# Varying a minibinder against a HicB-like antitoxin

The surface covered by this binder combined the face of a small beta sheet, a neighboring helix and the loops around them. It offered methionines, alanines and aromatic rings, with acidic side chains scattered among them. It belonged to a HicB-like antitoxin domain-containing protein from Clostridia, and the binder was a helical miniprotein of 65 residues.

Target sequence: MERKSLDYYLSLKYPFKIEVLSENDGGGFFITYPDLPGCMSDGKTLEEAIAMGEDAKKAWIKARYENNMEIPEPFSSEERFNGRITLRTPKSLHKELVKAADEEGTSLNQYIIYLLSKGLKENRKYI

Starting binder: STEADRKFEAEVIRLLEEAQASKKVARKLKEMAKKLTTPRDRKALLEILRAFVKRNKKALARRAQ

The predicted pose of the binder on its target:
């Protein structure tokens, strides 16, 4: 059998989107799952909206599975994140990066990866 | 729209009311339902809404305690 189990799909990481609702819309948080059409919910707090969203996701997947319908896999698979990024930089920054990479004895690509990794660590102080 | 279309849309509205969906959720799901044209896609949506009714009834009962 090539069909994957229900537990396989329930273990997948599906991305979600959060929309903060205005007081005129009743307030709270609205959650949707882009890869799962019709999978949505809301909550009065962010934590409630995420919890209700996870419950909706399980119900969505189980309903499709029990009816032998296709369950799409999330776009967060390795094919979506293949490690390729297209960058457009000002000419002056491009020159600076080439010079800095040469001074460090690395390729331009390796030097850029280093700077990005360093910047991500600095931004993670709130975790 | 056809009689089948009208019956499908009415059933979606009925299930959303039974699930006590918020105005935002109900509006979005009604808009989605109008775009579905095949019986298979329509069946898939109705089954999801029926699952939401069952789950939301349980959640509402716990909050009332």
């Amino acid at each position: 059998m090539e069909r994957k189990s229900l537990d396989y799909y329930l273990s997948l990481k599906y991305p979600f989107k959060i929309e903060v609702l205005s007081e005129n819309d009743g307030g709270g948080f609205f959650i949707t799952y882009p890869d799962l059409p019709g999978c949505m919910s809301d909550g009065k707090t962010l934590e409630e909206a995420i919890a209700m969203g996870e419950d909706a996701k399980k119900a969505w997947i189980k309903a499709r599975y029990e009816n032998n319908m296709e369950i799409p896999e999330p776009f967060s698979s390795e094919e979506r994140f293949n490690g390729r990024i297209t960058l457009r930089t000002p000419k002056s920054l491009h020159k600076e990066l080439v010079k800095a990479a040469d001074e460090e004895g690395t390729s331009l690509n390796q030097y850029i990866i280093y700077l990005l990794s360093k910047g991500l660590k600095e931004n993670r102080k709130y975790i | 729209s056809t009689e089948a279309d009208r019956k499908f849309e009415a059933e979606v509205i009925r299930l959303l009311e039974e699930a006590q969906a918020s105005k935002k959720v109900a509006r979005k799901l009604k808009e989605m339902a109008k775009k579905l044209t095949t019986p298979r896609d329509r069946k898939a949506l109705l089954e999801i809404l029926r699952a939401f009714v069952k789950r939301n009834k349980k959640a509402l009962a716990r909050r009332a305690q």

Every complex described here was modeled, and every binding outcome was computed rather than measured.

At the start, the binder's second helix lay against target residues including Phe30 and Met40, while its third helix ran along the target helix that carries Asp55, Trp60 and Asn67. Each variant was made from, and compared with, the best design up to that point, called the reference.

## R63K

With R63K in place, the binder was predicted to bind about as well as the starting design. Position 63, near the end of the binder's third helix, made no consistent contact with the target as either arginine or lysine. The swap also preserved the positive charge, so it probably disturbed little. The reference stayed the same.

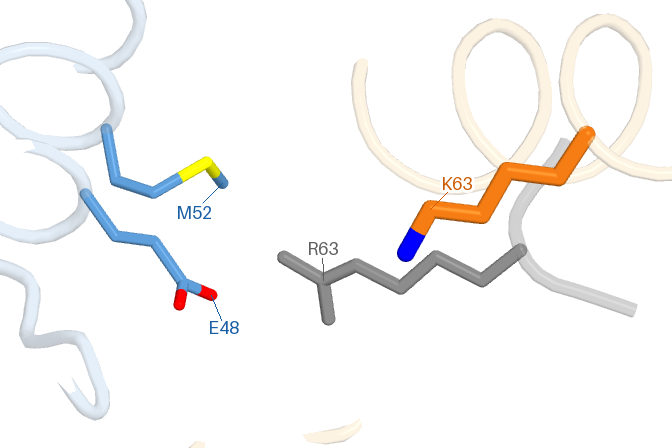
R63K near target Glu48 and Met52, with the old side chain in gray, the new one in orange and target residues in blue. Here and below, any dashes link polar atoms that lie close in one sampled model; a bond that most other predictions lack is treated as absent in the text.

## F52L

Introducing F52L was predicted to lower binding. In the binder's third helix, Phe52 had rested against target Ala56 and Ala59, whose small side chains leave room for a broad ring. With leucine, the binder could not be placed reliably on the target. The smaller residue may have covered that patch less well, and phenylalanine was retained.

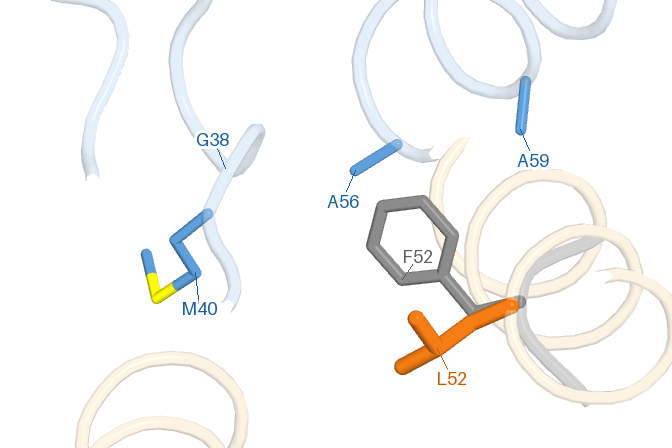
F52L with target Gly38, Met40, Ala56 and Ala59.

## R55N

The R55N variant was expected to leave the binder less able to bind. The binder's Arg55, on the third helix, had lain against the target's Asp55. Asparagine gives up both reach and positive charge, but the variant's position on the target was too uncertain to suggest which loss mattered. It was set aside.

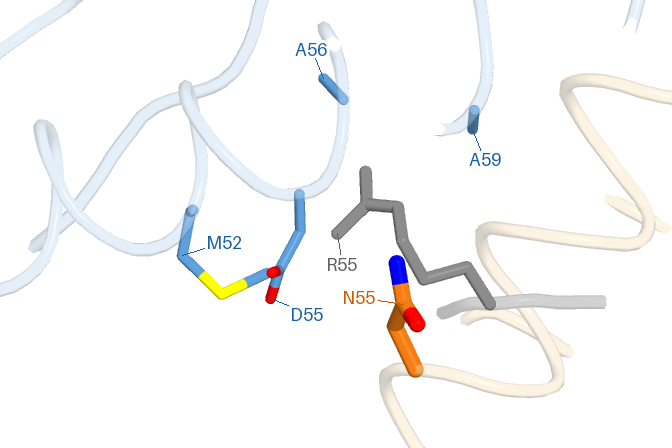
R55N beside target Met52, Asp55, Ala56 and Ala59.

## L29V

The computed binding outlook for L29V was negative. Leu29, in the binder's second helix, had nestled against target Gly38 and Met40, whereas the valine variant gave no dependable arrangement of the complex. Valine is shorter and less comfortable in a helix, and either property could have contributed. The mutation was dropped.

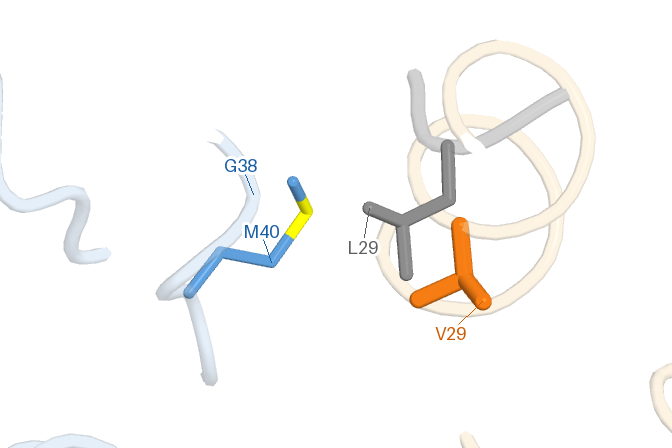
L29V next to target Gly38 and Met40.

## F52V

Bearing F52V, the binder was predicted to bind less strongly. The ring that had covered target Ala56 and Ala59 was again removed, and again the binding geometry became uncertain. Together with F52L, this suggested that a smaller hydrophobic residue could not stand in for the binder's Phe52, which stayed.

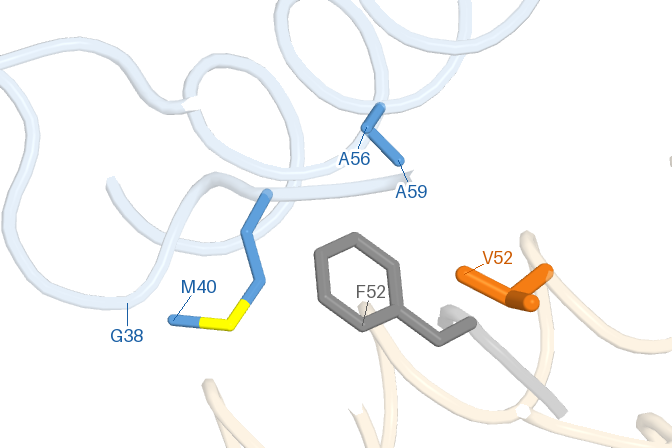
F52V with target Gly38, Met40, Ala56 and Ala59.

## K23P

K23P was a predicted improvement on the reference. Neither lysine nor proline held a steady contact with the target, so the contacts did not explain the gain. Position 23 begins the binder's second helix, a place where proline's rigid backbone often fits well, and it may have steadied the local shape. K23P was carried forward.

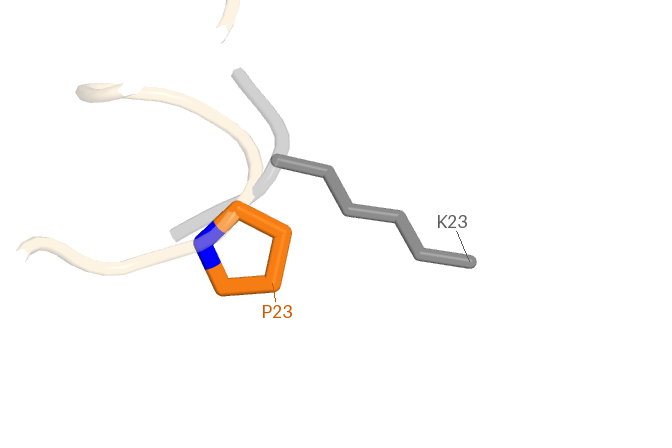
K23P on the binder, with no target residue close enough to draw.

## E47K

With E47K in place, modeled binding was worse than for the K23P reference. Glu47, on the binder's third helix, had touched target Asn67. Lysine instead met target Ala63 and formed a salt bridge with target Glu66. That looks favorable, and the contacts left the decline unexplained, a reminder that a new charge pair need not improve a whole design. Glutamate was kept.

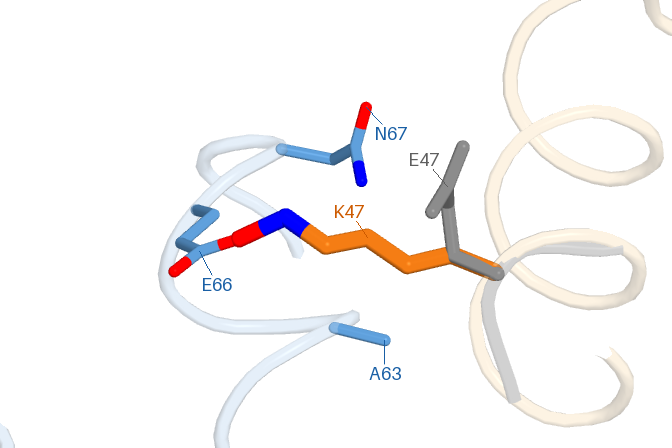
E47K near target Ala63, Glu66 and Asn67, with the old binder overlaid on the new pose.

## S22I

Introducing S22I raised predicted binding by a large margin. Ser22, in the loop before the binder's second helix, had hydrogen-bonded to target Asp42. Isoleucine leaned against the same residue without that bond, and the binder shifted on the target.

The binder's Arg40 now reached target Asn67 and Met69 and hydrogen-bonded to the backbone of target Asn68. Meanwhile, binder Val25, Glu47 and Phe52 lost touch with target Ser41, Asn67 and Ala56, respectively. The benefit may have owed as much to this reseating as to the added nonpolar bulk. S22I joined K23P in the reference.

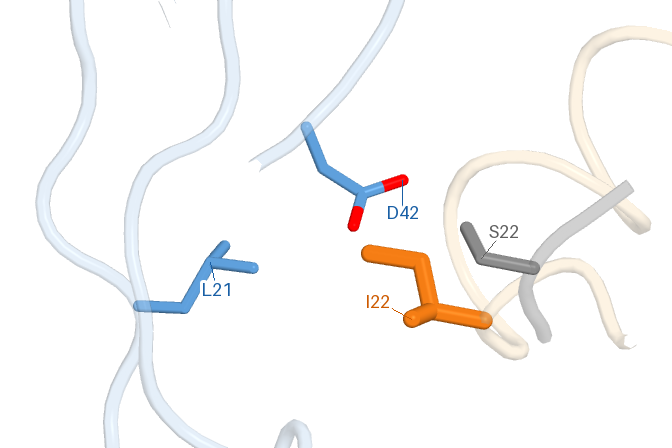
S22I beside target Leu21 and Asp42.

## R55L

The R55L variant was expected to be a weaker binder. The binder's Arg55 had stretched across target Met52, Asp55 and Ala56, but leucine reached only the latter two. Elsewhere, binder Arg27 gained a salt bridge with target Asp25, and binder Phe52 returned to target Ala56. However, binder Arg40 lost its hydrogen bond to target Asn68, and binder Ile48 left target Ala63. The shorter side chain may have unsettled the third helix's fit, and it was not adopted.

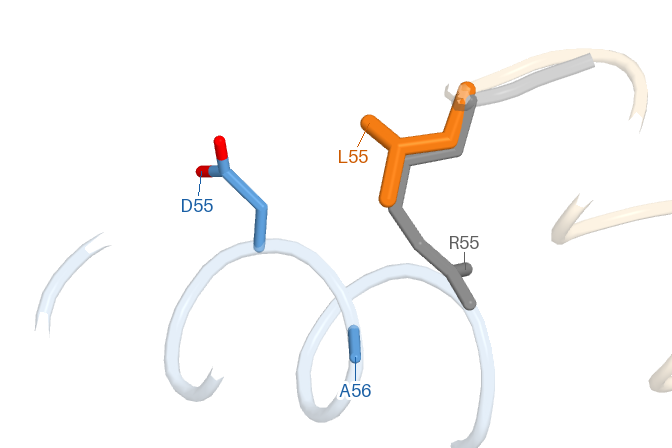
R55L near target Asp55 and Ala56, with the old binder overlaid on the new pose.

## M32E

For M32E, the predicted binding outlook was positive. Met32, in the binder's second helix, had covered Pro37 and Gly38 in a target loop. Glutamate kept only the glycine contact, while binder Val25 picked up target Asp42. A more polar residue may have suited this spot, although the contacts offered no clear cause. M32E became part of the reference.

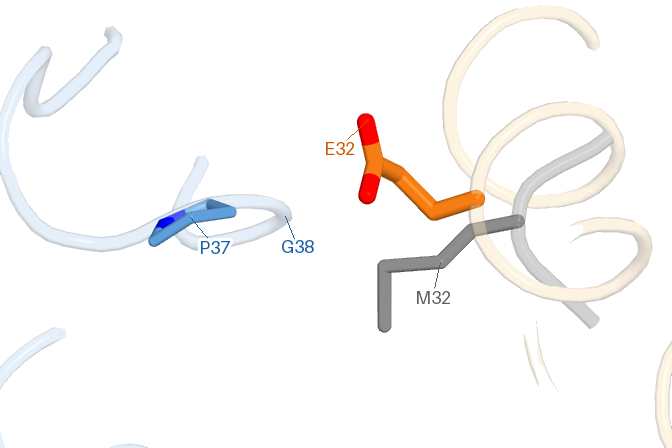
M32E next to target Pro37 and Gly38.

## E32D

Bearing E32D, the binder had essentially unchanged predicted strength. Glutamate had rested on target Gly38, and the shorter aspartate only grazed target Gly38 and Met40. Binder Pro23 gained contact with target Asp25 and Gly26, and binder Lys24 formed a backbone-to-backbone hydrogen bond with that aspartate. Close packing at position 32 appeared dispensable, and the reference kept glutamate.

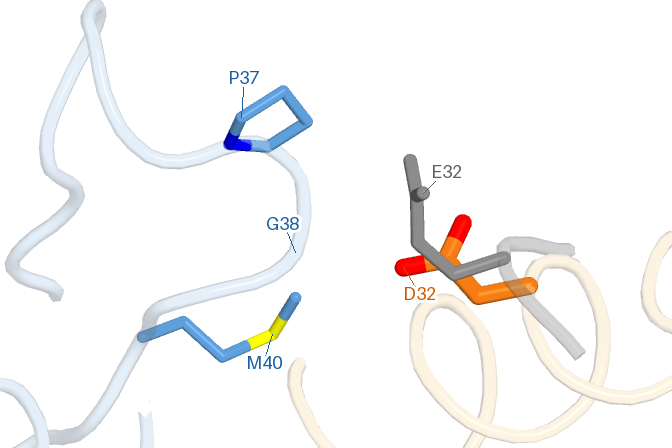
E32D with target Pro37, Gly38 and Met40.

## L29Y

L29Y counted as a computed improvement over the reference. Like leucine before it, tyrosine sat against target Met40, and aromatic rings often pair well with methionine's polarizable sulfur. Binder Val25 lost its own contact with that methionine, while binder Pro23 and Lys24 closed in on target Asp25, with Lys24 adding a bond between the backbones. Given valine's earlier result, a larger side chain seemed to suit position 29. L29Y was carried forward.

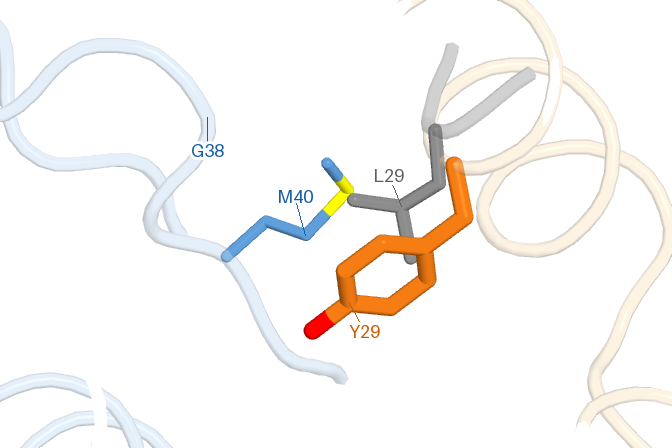
L29Y beside target Gly38 and Met40.

## K24V

With K24V in place, the binder was modeled to bind about the same. Lys24, early in the binder's second helix, had formed a salt bridge with target Glu19, touched target Leu21, Asp25 and Phe30, and made the backbone hydrogen bond to Asp25. Valine retained only Leu21. Binder Pro23 and Arg27 also let go of target Asp25, while binder Arg55 gained a hydrogen bond to the backbone of target Met40. It was unclear why those losses cost so little. Lysine remained.

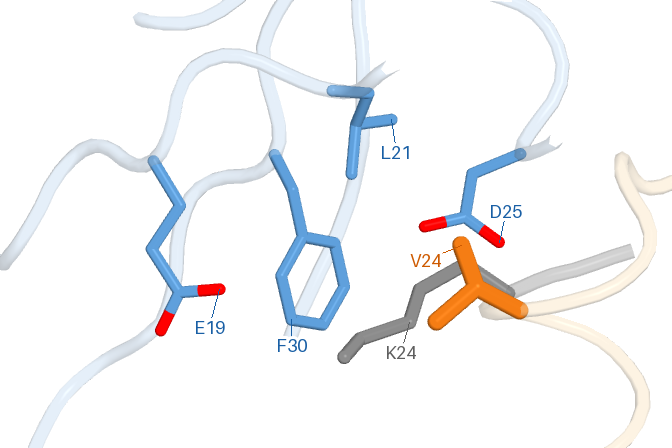
K24V among target Glu19, Leu21, Asp25 and Phe30.

## A26S

Introducing A26S was predicted to lower binding sharply. Neither residue at this position in the binder's second helix had a lasting target contact, yet the binder took up a different pose. Serine is more polar than alanine and a poorer helix former, so it may have disturbed the binder's own structure. Alanine was retained.

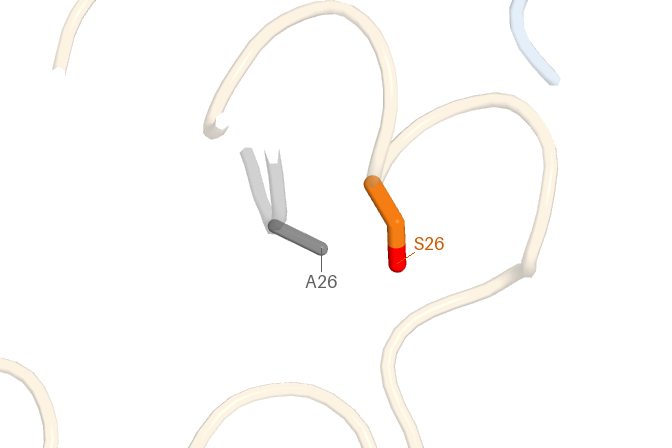
A26S on the binder, with no target residue near enough to show.

## E32Y

The E32Y variant was expected to leave the binder about as able to bind as before. Where glutamate had touched only target Gly38, tyrosine also lay against target Pro37 and hydrogen-bonded to its backbone and to target Arg64. Binder Tyr29 gained a hydrogen bond to the backbone of target Met40. Such bonds replace others made with water, which may be why they brought no clear benefit. The reference was unchanged.

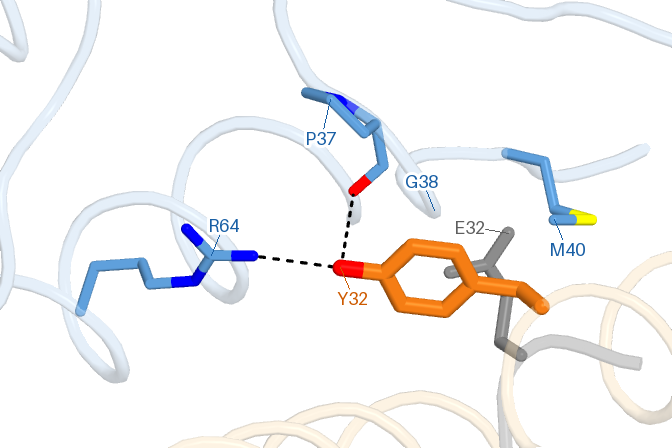
E32Y with target Pro37, Gly38, Met40 and Arg64.

## E47N

The modeled binding outlook for E47N was neutral. In the reference, binder Glu47 hydrogen-bonded to target Asn67 but sat near the like charge of target Glu66. Asparagine only brushed target Ala63 and Asn67. Relief from repulsion may have offset the lost bond, and the mutation was not kept.

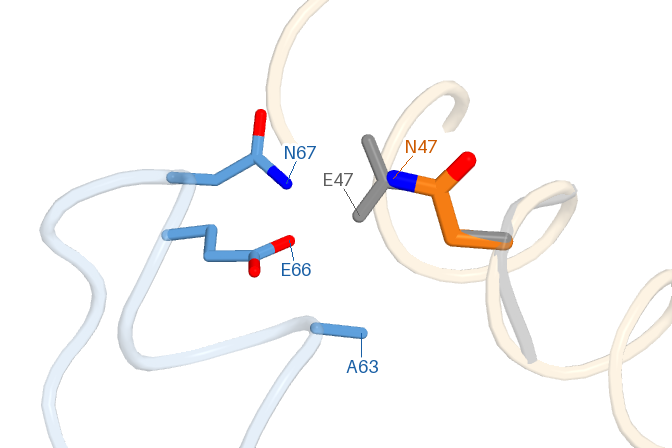
E47N near target Ala63, Glu66 and Asn67.

## R55Y

Bearing R55Y, the binder was predicted to bind with similar strength. Arginine had spanned target Met52, Asp55 and Ala56, with a salt bridge to that aspartate and a hydrogen bond to target Ser41. Tyrosine simply lay against target Asp55, while binder Ala59 met target Met52. Since asparagine and leucine had fared worse, size may have mattered more than charge, though those variants came from earlier references. Arginine stayed.

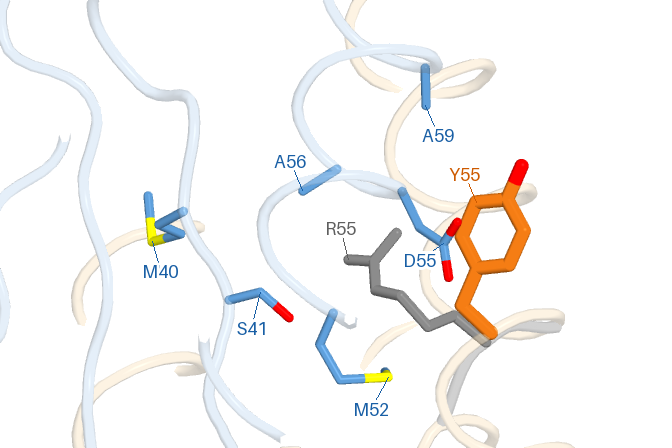
R55Y with target Met40, Ser41, Met52, Asp55, Ala56 and Ala59.

## R40E

R40E was a large predicted regression from the reference. Arg40, early in the binder's third helix, had contacted target Asn67 and Met69 and hydrogen-bonded to the backbone of target Asn68. Glutamate kept only Met69, and the binder sat differently. A shorter, negative side chain cannot donate hydrogen bonds as arginine does, so an anchor was probably lost. The mutation was discarded.

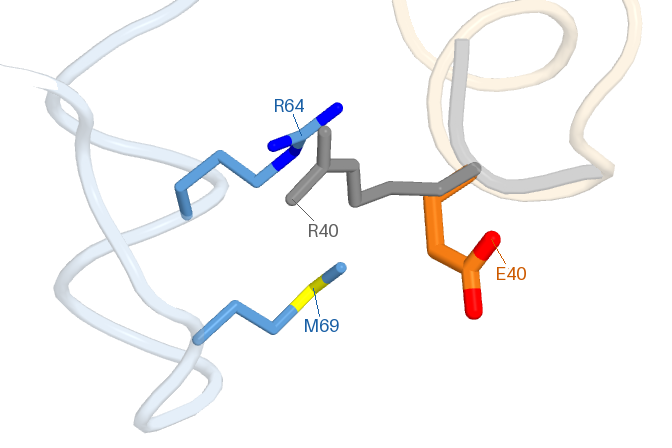
R40E near target Arg64 and Met69, with the old binder overlaid on the new pose.

## R27K

With R27K in place, predicted binding was about the same. Arg27, on the binder's second helix, had formed a salt bridge with target Asp25, whereas lysine found no regular partner. That bridge apparently contributed little, as is common for charge pairs exposed to water. The reference kept arginine.

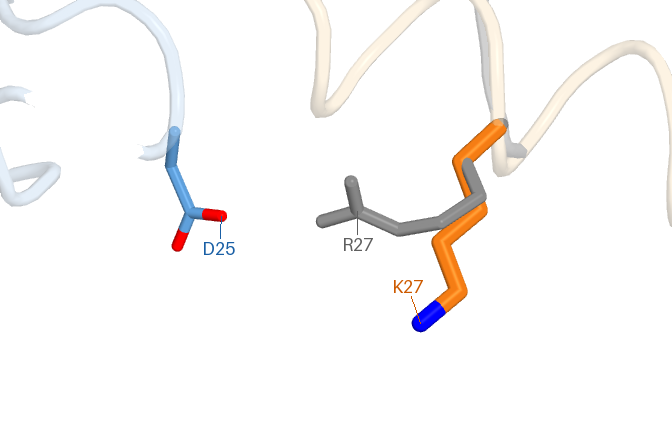
R27K beside target Asp25.

## S22I, K23P, L29Y and M32E together

The best design overall carried these four mutations. It was predicted to bind far better than the start, and its interface was modeled with confidence.

Final binder: STEADRKFEAEVIRLLEEAQAIPKVARKYKEEAKKLTTPRDRKALLEILRAFVKRNKKALARRAQ

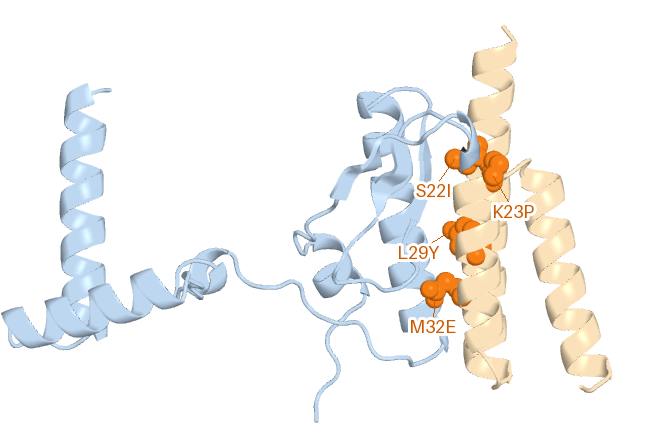
The whole final complex, with the target in pale blue, the binder in pale orange and the side chains that differ from the start as orange spheres.

## What the predictions favored against this target

On the sheet side, the predictions favored isoleucine at binder position 22 against target Asp42, proline to open the second helix at 23, and a large aromatic residue at 29 against target Met40. Binder Lys24 and Val25 covered target Phe30, although valine was tolerated at 24. At position 32, glutamate did better than methionine, and aspartate or tyrosine served about as well.

Along the target helix, they favored arginine at binder position 40, reaching the backbone of target Asn68, and a large arginine or tyrosine at 55. Binder Ile48 lay against target Trp60 and Ala63, and binder Arg62 and Arg63 paired with target Glu48, but the value of those contacts was not isolated. Phenylalanine was preferred at binder position 52 in the starting design, though it made no steady contact in the final one.

The changes to avoid in the binder were smaller aliphatic residues at 29 and 52, asparagine or leucine at 55, lysine at 47 and, above all, serine at 26 or glutamate at 40. Extra salt bridges and hydrogen bonds were an unreliable guide, and the largest predicted changes, in both directions, came with a change in how the whole binder sat on the target.